Nanobody variants against a Burkholderia MafI family immunity protein

The target was a MafI family immunity protein from Burkholderia.

Target sequence: MEDLERLRVLGEGFDGRLSENEIKFALGYIDFNEAPLALDALCNYICEHDVGVSMDEYGEIILLNGNFGYPLGRKIISYLKNLISSDQ

Starting nanobody, numbered sequentially along the chain: AVQLQASGGGFVQPGGSLRLSCAASGFTVSDNIMGWFRQAPGKEREFVSSIFKISGSTVYADSVKGRFTISRDNSKNTVYLQMNSLRAEDTATYYCAKIEYLGGNQQKYYWGQGTQVTVSS

Predicted structure:
Amino acid sequence: MEDLERLRVLGEGFDGRLSENEIKFALGYIDFNEAPLALDALCNYICEHDVGVSMDEYGEIILLNGNFGYPLGRKIISYLKNLISSDQ
Amino acid sequence: AVQLQASGGGFVQPGGSLRLSCAASGFTVSDNIMGWFRQAPGKEREFVSSIFKISGSTVYADSVKGRFTISRDNSKNTVYLQMNSLRAEDTATYYCAKIEYLGGNQQKYYWGQGTQVTVSS
């Protein structure tokens, strides 16, 4: 329950960096009891677009990854770490 | 130039199977997001499945989940869609696509020629 809401908030926070259709598609997996797939799809879109993420967003992704049973592989986690944006 | 050639469509009875192929030229399939879409008469083109370039993870529309499998063979520069347990509602023209992200939530699709799948008794 809490973890599903956190995932939805995380995904919606990428509005403007990811398309509305990609966010809706990824988060739609939550509605089918496939939250690990939702996180995986969201993170794959982030990486495929080379979208910058904040340190807080990265931390949230890592927390949810653990809570959902580690759907994200090492390649995606490493790629995401390289997308962490510092201040300007 | 980017070219995508879809093939493997045909007539099949409900419950049957087909395998679609999408041969790509002008780019490397493993360096791109590849997807399958379909369009039934009178309907908008809809997403079926895609395979991510970085991880190779796959995603599916709910209507085909558990029945369809997307895959790629990088040595042949080809993407496949294995369609099992076909239903009448799967009748459509199927298109493969290269999806290019342009930044800022903008996308460009490169479409192949479609291949017809007809599921009828």
């Amino acid at each position: 329950m809490e973890d599903l809401e956190r995932l939805r908030v995380l995904g919606e926070g990428f509005d403007g960096r990811l398309s509305e259709n990609e966010i809706k598609f990824a988060l739609g997996y939550i509605d089918f009891n496939e939250a690990p797939l939702a996180l995986d799809a969201l993170c794959n879109y982030i990486c495929e677009h080379d979208v910058g993420v904040s340190m807080d967003e990265y931390g949230e992704i890592i927390l949810l990854n653990g809570n959902f049973g580690y759907p994200l592989g090492r390649k995606i986690i490493s790629y995401l770490k390289n997308l962490i944006s510092s201040d300007q | 130039a980017v070219q995508l050639q879809a093939s493997g469509g045909g007539f099949v009875q409900p419950g049957g199977s087909l395998r679609l192929s999408c041969a790509a030229s002008g780019f490397t399939v493993s360096d791109n997001i590849m997807g399958w879409f379909r369009q039934a008469p009178g309907k908008e083109r809809e997403f079926v499945s895609s395979i991510f370039k970085i991880s190779g993870s796959t995603v599916y529309a709910d209507s085909v989940k558990g029945r369809f499998t997307i895959s790629r063979d990088n040595s042949k520069n080809t993407v496949y869609l294995q369609m099992n347990s076909l239903r009448a509602e799967d009748t459509a023209t199927y298109y493969c696509a290269k999806i290019e992200y342009l930044g800022g939530n903008q996308q460009k699709y490169y479409w192949g020629q479609g291949t017809q799948v007809t599921v009828s008794s």

All structures and binding changes described here were predicted by computation, not observed in experiments.

The first variant changed Ser57 to Pro in the binder's CDR2, where the serine made a hydrogen bond to the target's Asp40. The swap was predicted to impair binding severely, and the starting design remained the running best. No reliable complex emerged. Proline has no hydrogen-bond donor and restricts the backbone, either of which could have accounted for the loss.

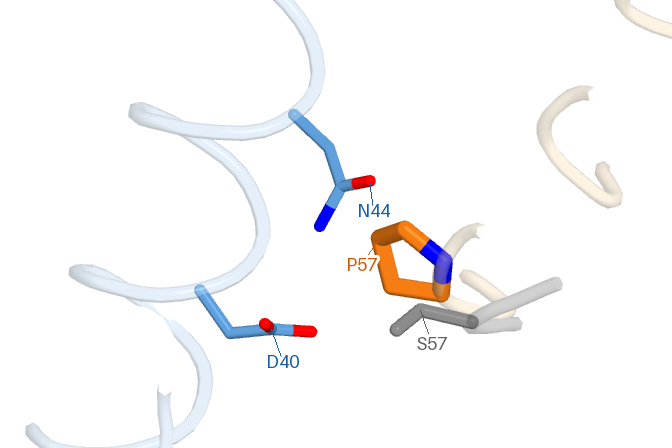
Binder Ser57 to Pro, laid onto the earlier design's pose, with the old side chain in gray, the new one in orange and target Asp40 and Asn44 in blue. Dashes in these pictures mark polar contacts in a single prediction; only those that persist from model to model count as bonds in the text.

In CDR3, the binder's Tyr101 was changed to Asn. The tyrosine had hydrogen-bonded to target Glu22 and rested against Glu48 and His49. Predicted affinity was lower, so the swap was dropped. The variant's position on the target was uncertain, but asparagine was probably too short to reach Glu22 while also covering the surface under the ring.

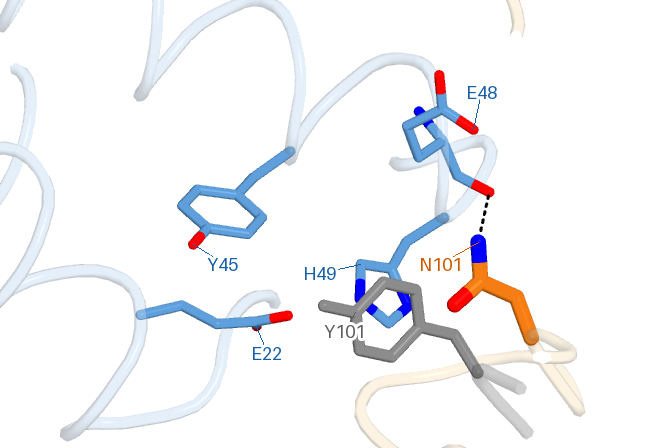
Binder Tyr101 to Asn, with target Glu22, Tyr45, Glu48 and His49.

Val59 to Met altered a CDR2 residue that sat against the target's Phe25. This variant was predicted to bind much more weakly and was set aside. Its contacts could not be assigned with confidence. A long, flexible methionine may have fitted poorly where compact valine met the aromatic ring.

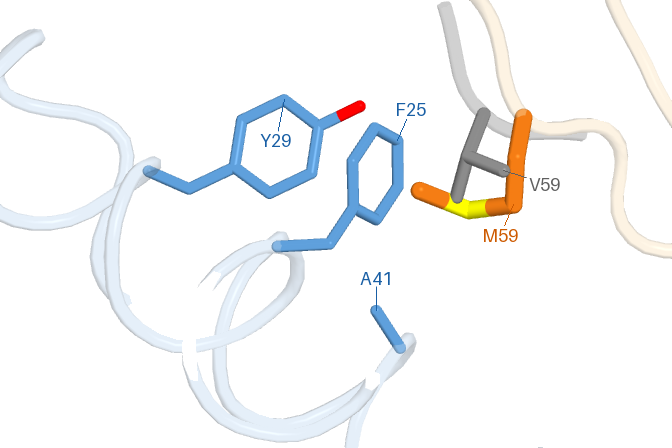
Binder Val59 to Met, beside target Phe25, Tyr29 and Ala41.

Phe52 to Gly removed a CDR2 side chain that lay against target Asn44, Tyr45 and Glu48. The swap was predicted to be very harmful and was not kept. No dependable binding arrangement was found. Glycine presumably left this stretch of target helix uncovered, and it may also have loosened the binder's loop.

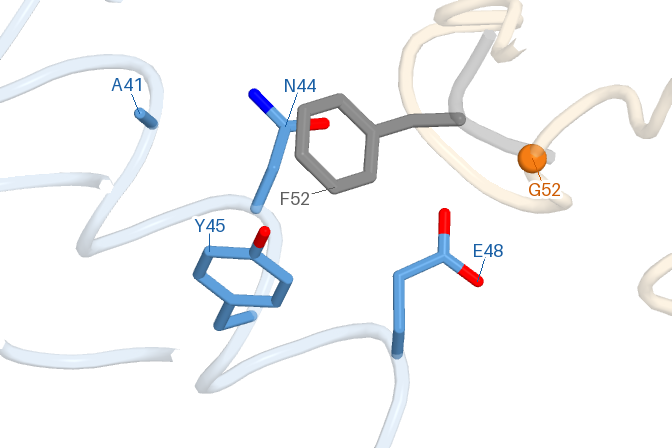
Binder Phe52 to Gly, with target Ala41, Asn44, Tyr45 and Glu48.

Val59 to Asn put a polar amide at the binder's contact with target Phe25. Predicted affinity was far lower than for the running best, which kept its valine. The variant could not be placed reliably. An amide is costly to remove from water, and a phenyl ring likely offered little in return.

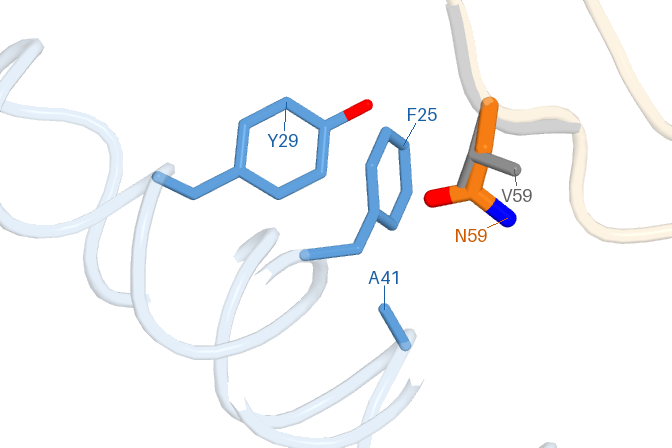
Binder Val59 to Asn, overlaid on the earlier design's pose, with target Phe25, Tyr29 and Ala41.

Ser57 to Asn exchanged the binder hydroxyl that bonded to target Asp40 for a larger polar group. The change was predicted to impair binding greatly, and serine stayed. The modelled complex was too uncertain to interpret. Since asparagine can also donate hydrogen bonds, the result suggested that size and geometry mattered here beyond polarity alone.

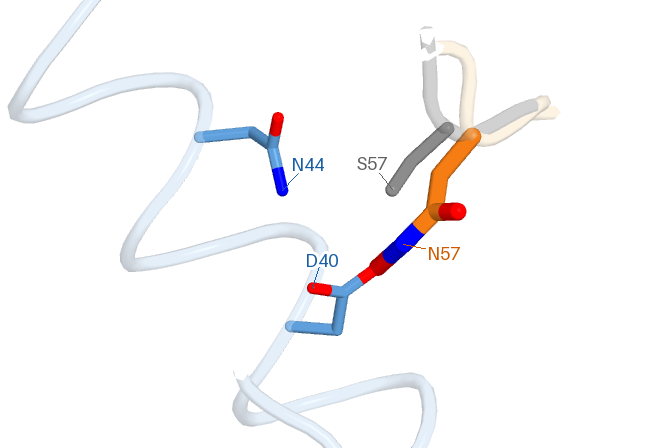
Binder Ser57 to Asn, near target Asp40 and Asn44.

Next, Ile54 was changed to Leu in CDR2. The isoleucine nestled among target Cys47, Glu48, Lys75, Ile76 and Tyr79, and its backbone hydrogen-bonded to Glu48 and Lys75. Much weaker binding was predicted, and the swap was discarded. There was no trustworthy picture of the new contacts. Leucine has the same size but branches one carbon farther out, so this site appeared sensitive to shape.

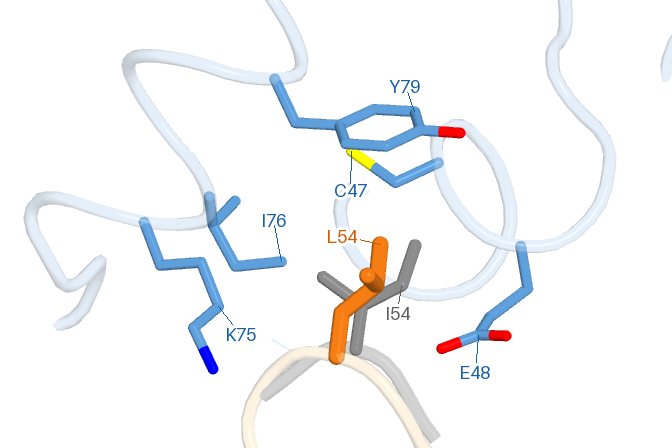
Binder Ile54 to Leu, among target Cys47, Glu48, Lys75, Ile76 and Tyr79.

Phe52 to Tyr added a hydroxyl to the binder ring that touched target Asn44, Tyr45 and Glu48. This small addition was predicted to be very harmful, leaving the running best unchanged. The variant had no well-defined place on the target. The tip of the ring may have lacked either room or a polar partner for the hydroxyl.

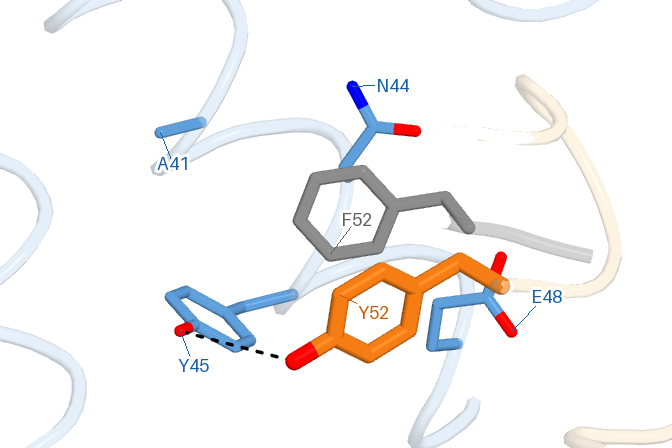
Binder Phe52 to Tyr, with target Ala41, Asn44, Tyr45 and Glu48.

Asn105 to Gly removed a CDR3 side chain that leaned on Leu18 and Ser19 in a target loop. The swap was predicted to be harmless but brought no clear gain, so the running best kept asparagine. Gly105 formed a backbone-to-backbone hydrogen bond with target Gly16, which may have offset the lost side-chain contact.

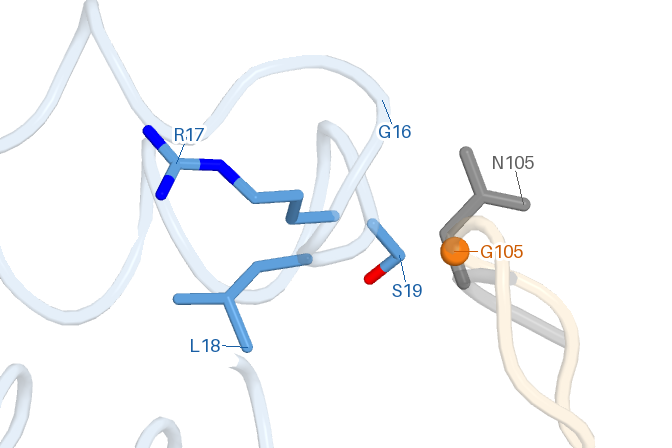
Binder Asn105 to Gly, beside target Gly16, Arg17, Leu18 and Ser19.

Phe52 to Trp enlarged the binder's aromatic group facing target Asn44, Tyr45 and Glu48. Predicted affinity was much lower, and the swap was not carried forward. No convincing complex was obtained. Taken with the tyrosine result, this suggested that the space along the helix could not accommodate more than a phenyl ring.

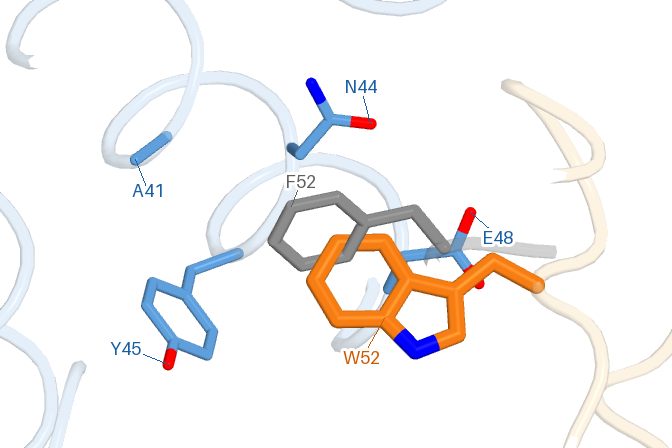
Binder Phe52 to Trp, with target Ala41, Asn44, Tyr45 and Glu48.

Ser57 to Thr retained a hydroxyl at the binder position that bonded to target Asp40 and added a methyl group beside it. The variant was predicted to bind far more weakly and was dropped. Whether the hydrogen bond survived was unclear, as the structure was unreliable. The methyl may have crowded the site or turned the hydroxyl away.

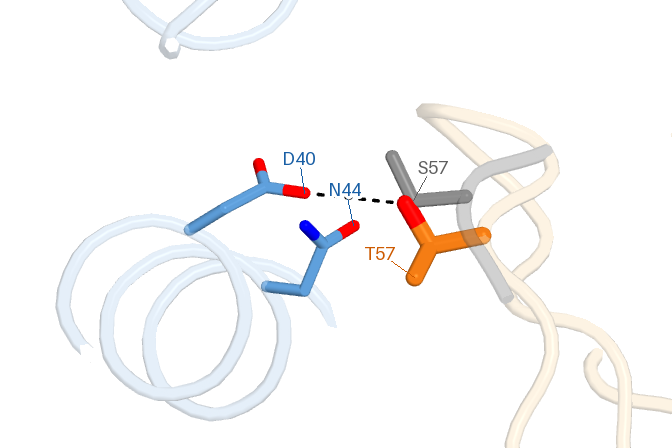
Binder Ser57 to Thr, near target Asp40 and Asn44.

Val59 to Lys brought a long, charged side chain to the binder's contact with target Phe25. It was predicted to impair binding sharply, and valine again stayed. The binding geometry was left unresolved. Together with methionine and asparagine, lysine pointed to a need for a residue that was both compact and nonpolar.

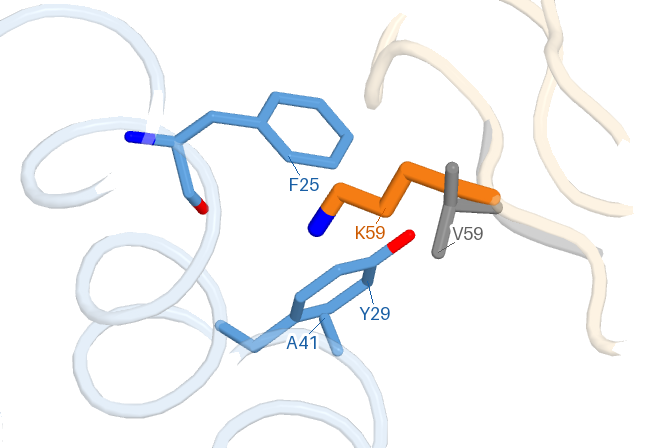
Binder Val59 to Lys, superimposed on the earlier design's pose, with target Phe25, Tyr29 and Ala41.

Lys53 to Trp changed a CDR2 residue that lay against target Glu48 and hydrogen-bonded to it through the binder's backbone. The swap was predicted to be highly harmful and was left out. The tryptophan's contacts could not be established. Losing a positive charge beside the glutamate, or adding a rigid, bulky ring, may have been responsible.

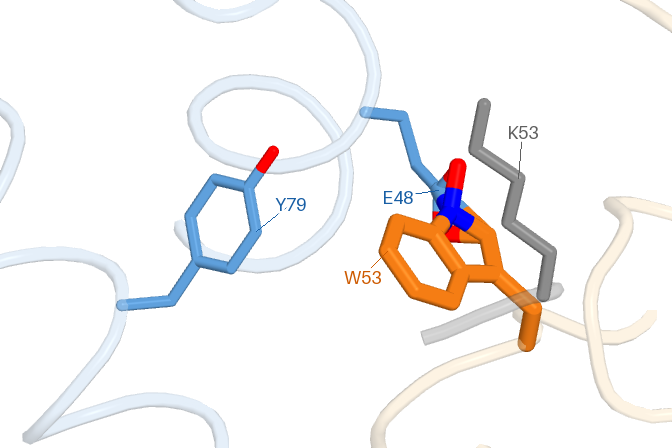
Binder Lys53 to Trp, with target Glu48 and Tyr79.

Phe52 to Leu replaced the binder's ring against target Asn44, Tyr45 and Glu48 with a branched aliphatic group. Predicted affinity was far lower, so phenylalanine remained. This variant also lacked a credible docked structure. Hydrophobicity alone seemed insufficient, and the swaps at this position together implied a close fit to phenylalanine's size and flat shape.

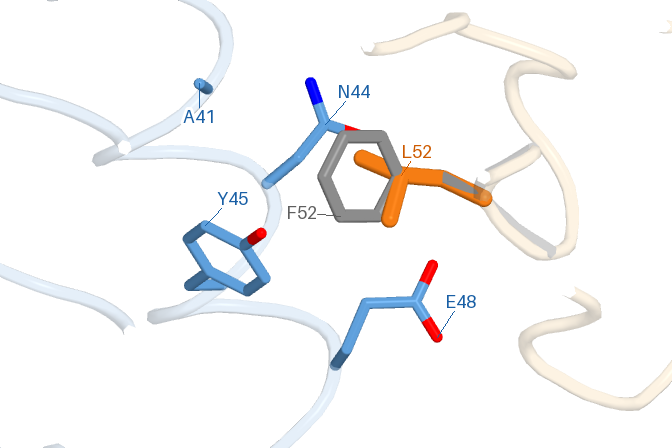
Binder Phe52 to Leu, laid onto the earlier design's pose, with target Ala41, Asn44, Tyr45 and Glu48.

Lys53 to Arg kept the positive charge on the binder residue that touched target Glu48 and made a backbone hydrogen bond to it. This variant was predicted to bind much more tightly and became the running best. Arg53 preserved the backbone bond and added a salt bridge with Glu48. Its broad guanidinium group probably engaged the carboxylate better than lysine's amine, in a pairing that tryptophan could not offer.

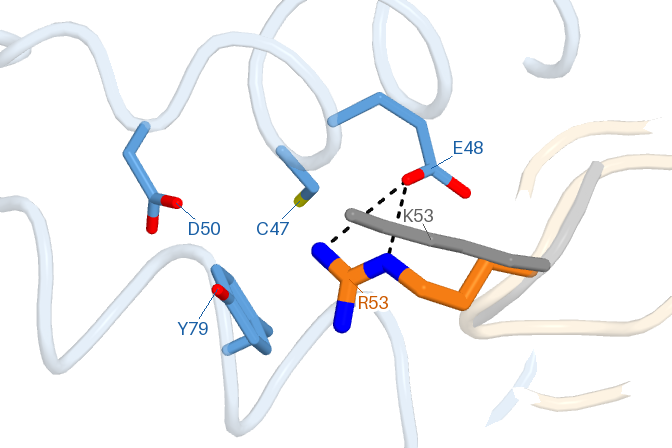
Binder Lys53 to Arg, with target Cys47, Glu48, Asp50 and Tyr79.

With Arg53 in place, Gln107 was changed to Thr in CDR3. The glutamine had hydrogen-bonded to target Glu22 in the starting design but only grazed it in the running best. The swap was predicted to be helpful and joined Arg53 in a new running best. Thr107 made no consistent contact with the target, so the contacts did not explain the gain.

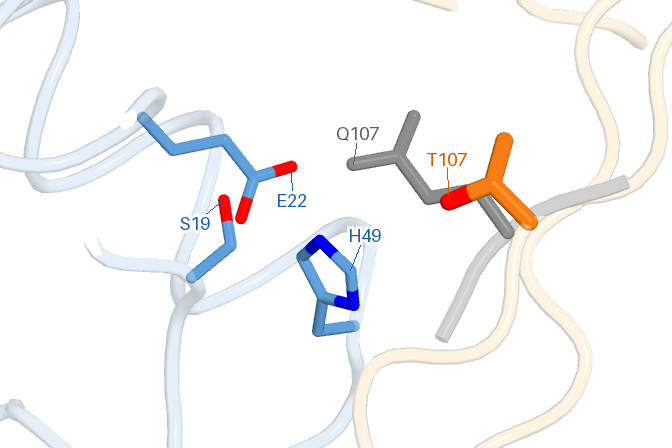
Binder Gln107 to Thr, with target Ser19, Glu22 and His49.

Ile54 to Ala shortened a binder side chain that now rested on target Cys47, Glu48, Ile76 and Tyr79, with a backbone hydrogen bond to Glu48. The swap was predicted to impair binding severely and was not adopted. No firm placement on the target resulted. Alanine likely left empty much of the space that isoleucine filled, consistent with the need for a close fit suggested by leucine.

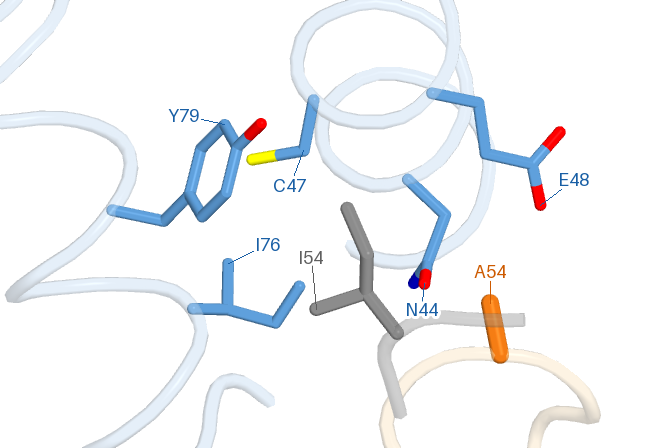
Binder Ile54 to Ala, among target Asn44, Cys47, Glu48, Ile76 and Tyr79.

Asn105 to Leu changed a CDR3 residue that, in the running best, touched target Leu18 and hydrogen-bonded to the backbone of Gly16 and Ser19. Predicted affinity was higher, and this variant became the running best. Leu105 lay against target Leu18 and Ser19, while the binder's Val59 gained a contact with target Ala41. Nonpolar contact with the loop may have outweighed the lost hydrogen bonds, and the earlier glycine result also suggested that the amide was dispensable.

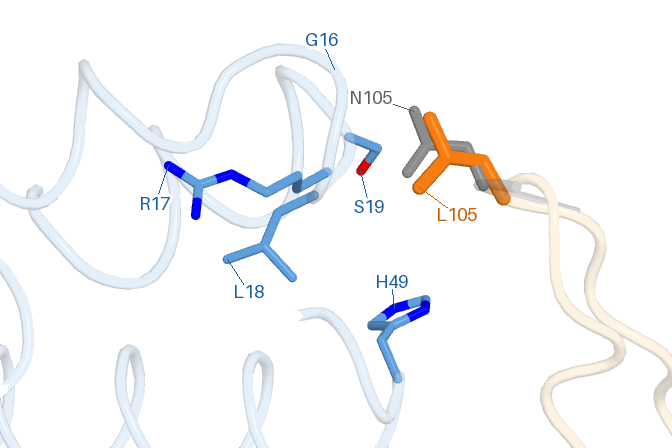
Binder Asn105 to Leu, with target Gly16, Arg17, Leu18, Ser19 and His49.

The best design overall combined Lys53 to Arg, Gln107 to Thr and Asn105 to Leu. It was predicted to bind much more tightly than the starting design, and its interface was modelled with confidence.

Final sequence: AVQLQASGGGFVQPGGSLRLSCAASGFTVSDNIMGWFRQAPGKEREFVSSIFRISGSTVYADSVKGRFTISRDNSKNTVYLQMNSLRAEDTATYYCAKIEYLGGLQTKYYWGQGTQVTVSS

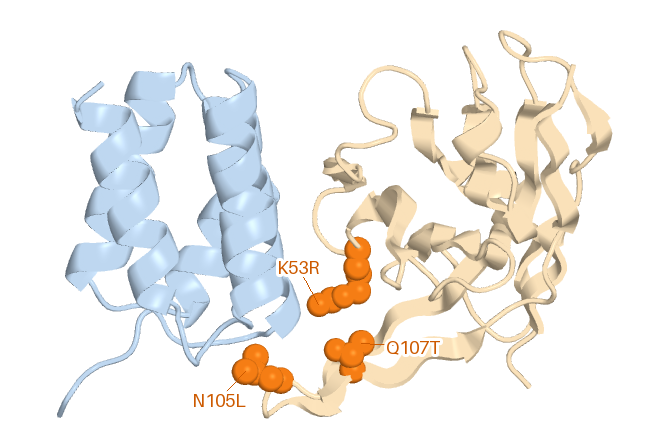
The whole final complex, with the target in pale blue, the binder in pale orange and the side chains that differ from the start as orange spheres.

Against this target, the predictions favored a closely fitted CDR2. That meant a plain phenyl ring at binder position 52 against target Asn44, Tyr45 and Glu48, and an arginine at 53 to pair with Glu48. It also meant isoleucine at 54 against target Cys47, Ile76 and Tyr79, a small serine at 57 to bond with target Asp40, and a compact, nonpolar valine at 59 against target Phe25 and Ala41.

In CDR3, they favored tyrosine at 101 reaching target Glu22, Glu48 and His49, leucine at 105 on the target's Leu18 and Ser19, and threonine over glutamine at 107, though without a steady contact there. The binder's Ile33, Phe47, Ser55, Tyr60, Asp62 and Lys65 also touched the target but were never varied, so their preferences remained unknown.

The changes to avoid, by these predictions, were replacing the ring at binder position 101 with a short amide, putting a bulky aromatic at 53, and altering size or shape at 52, 54, 57 or 59. Even swaps usually considered conservative, such as Phe52 to Tyr, Ile54 to Leu and Ser57 to Thr, were predicted to be very harmful.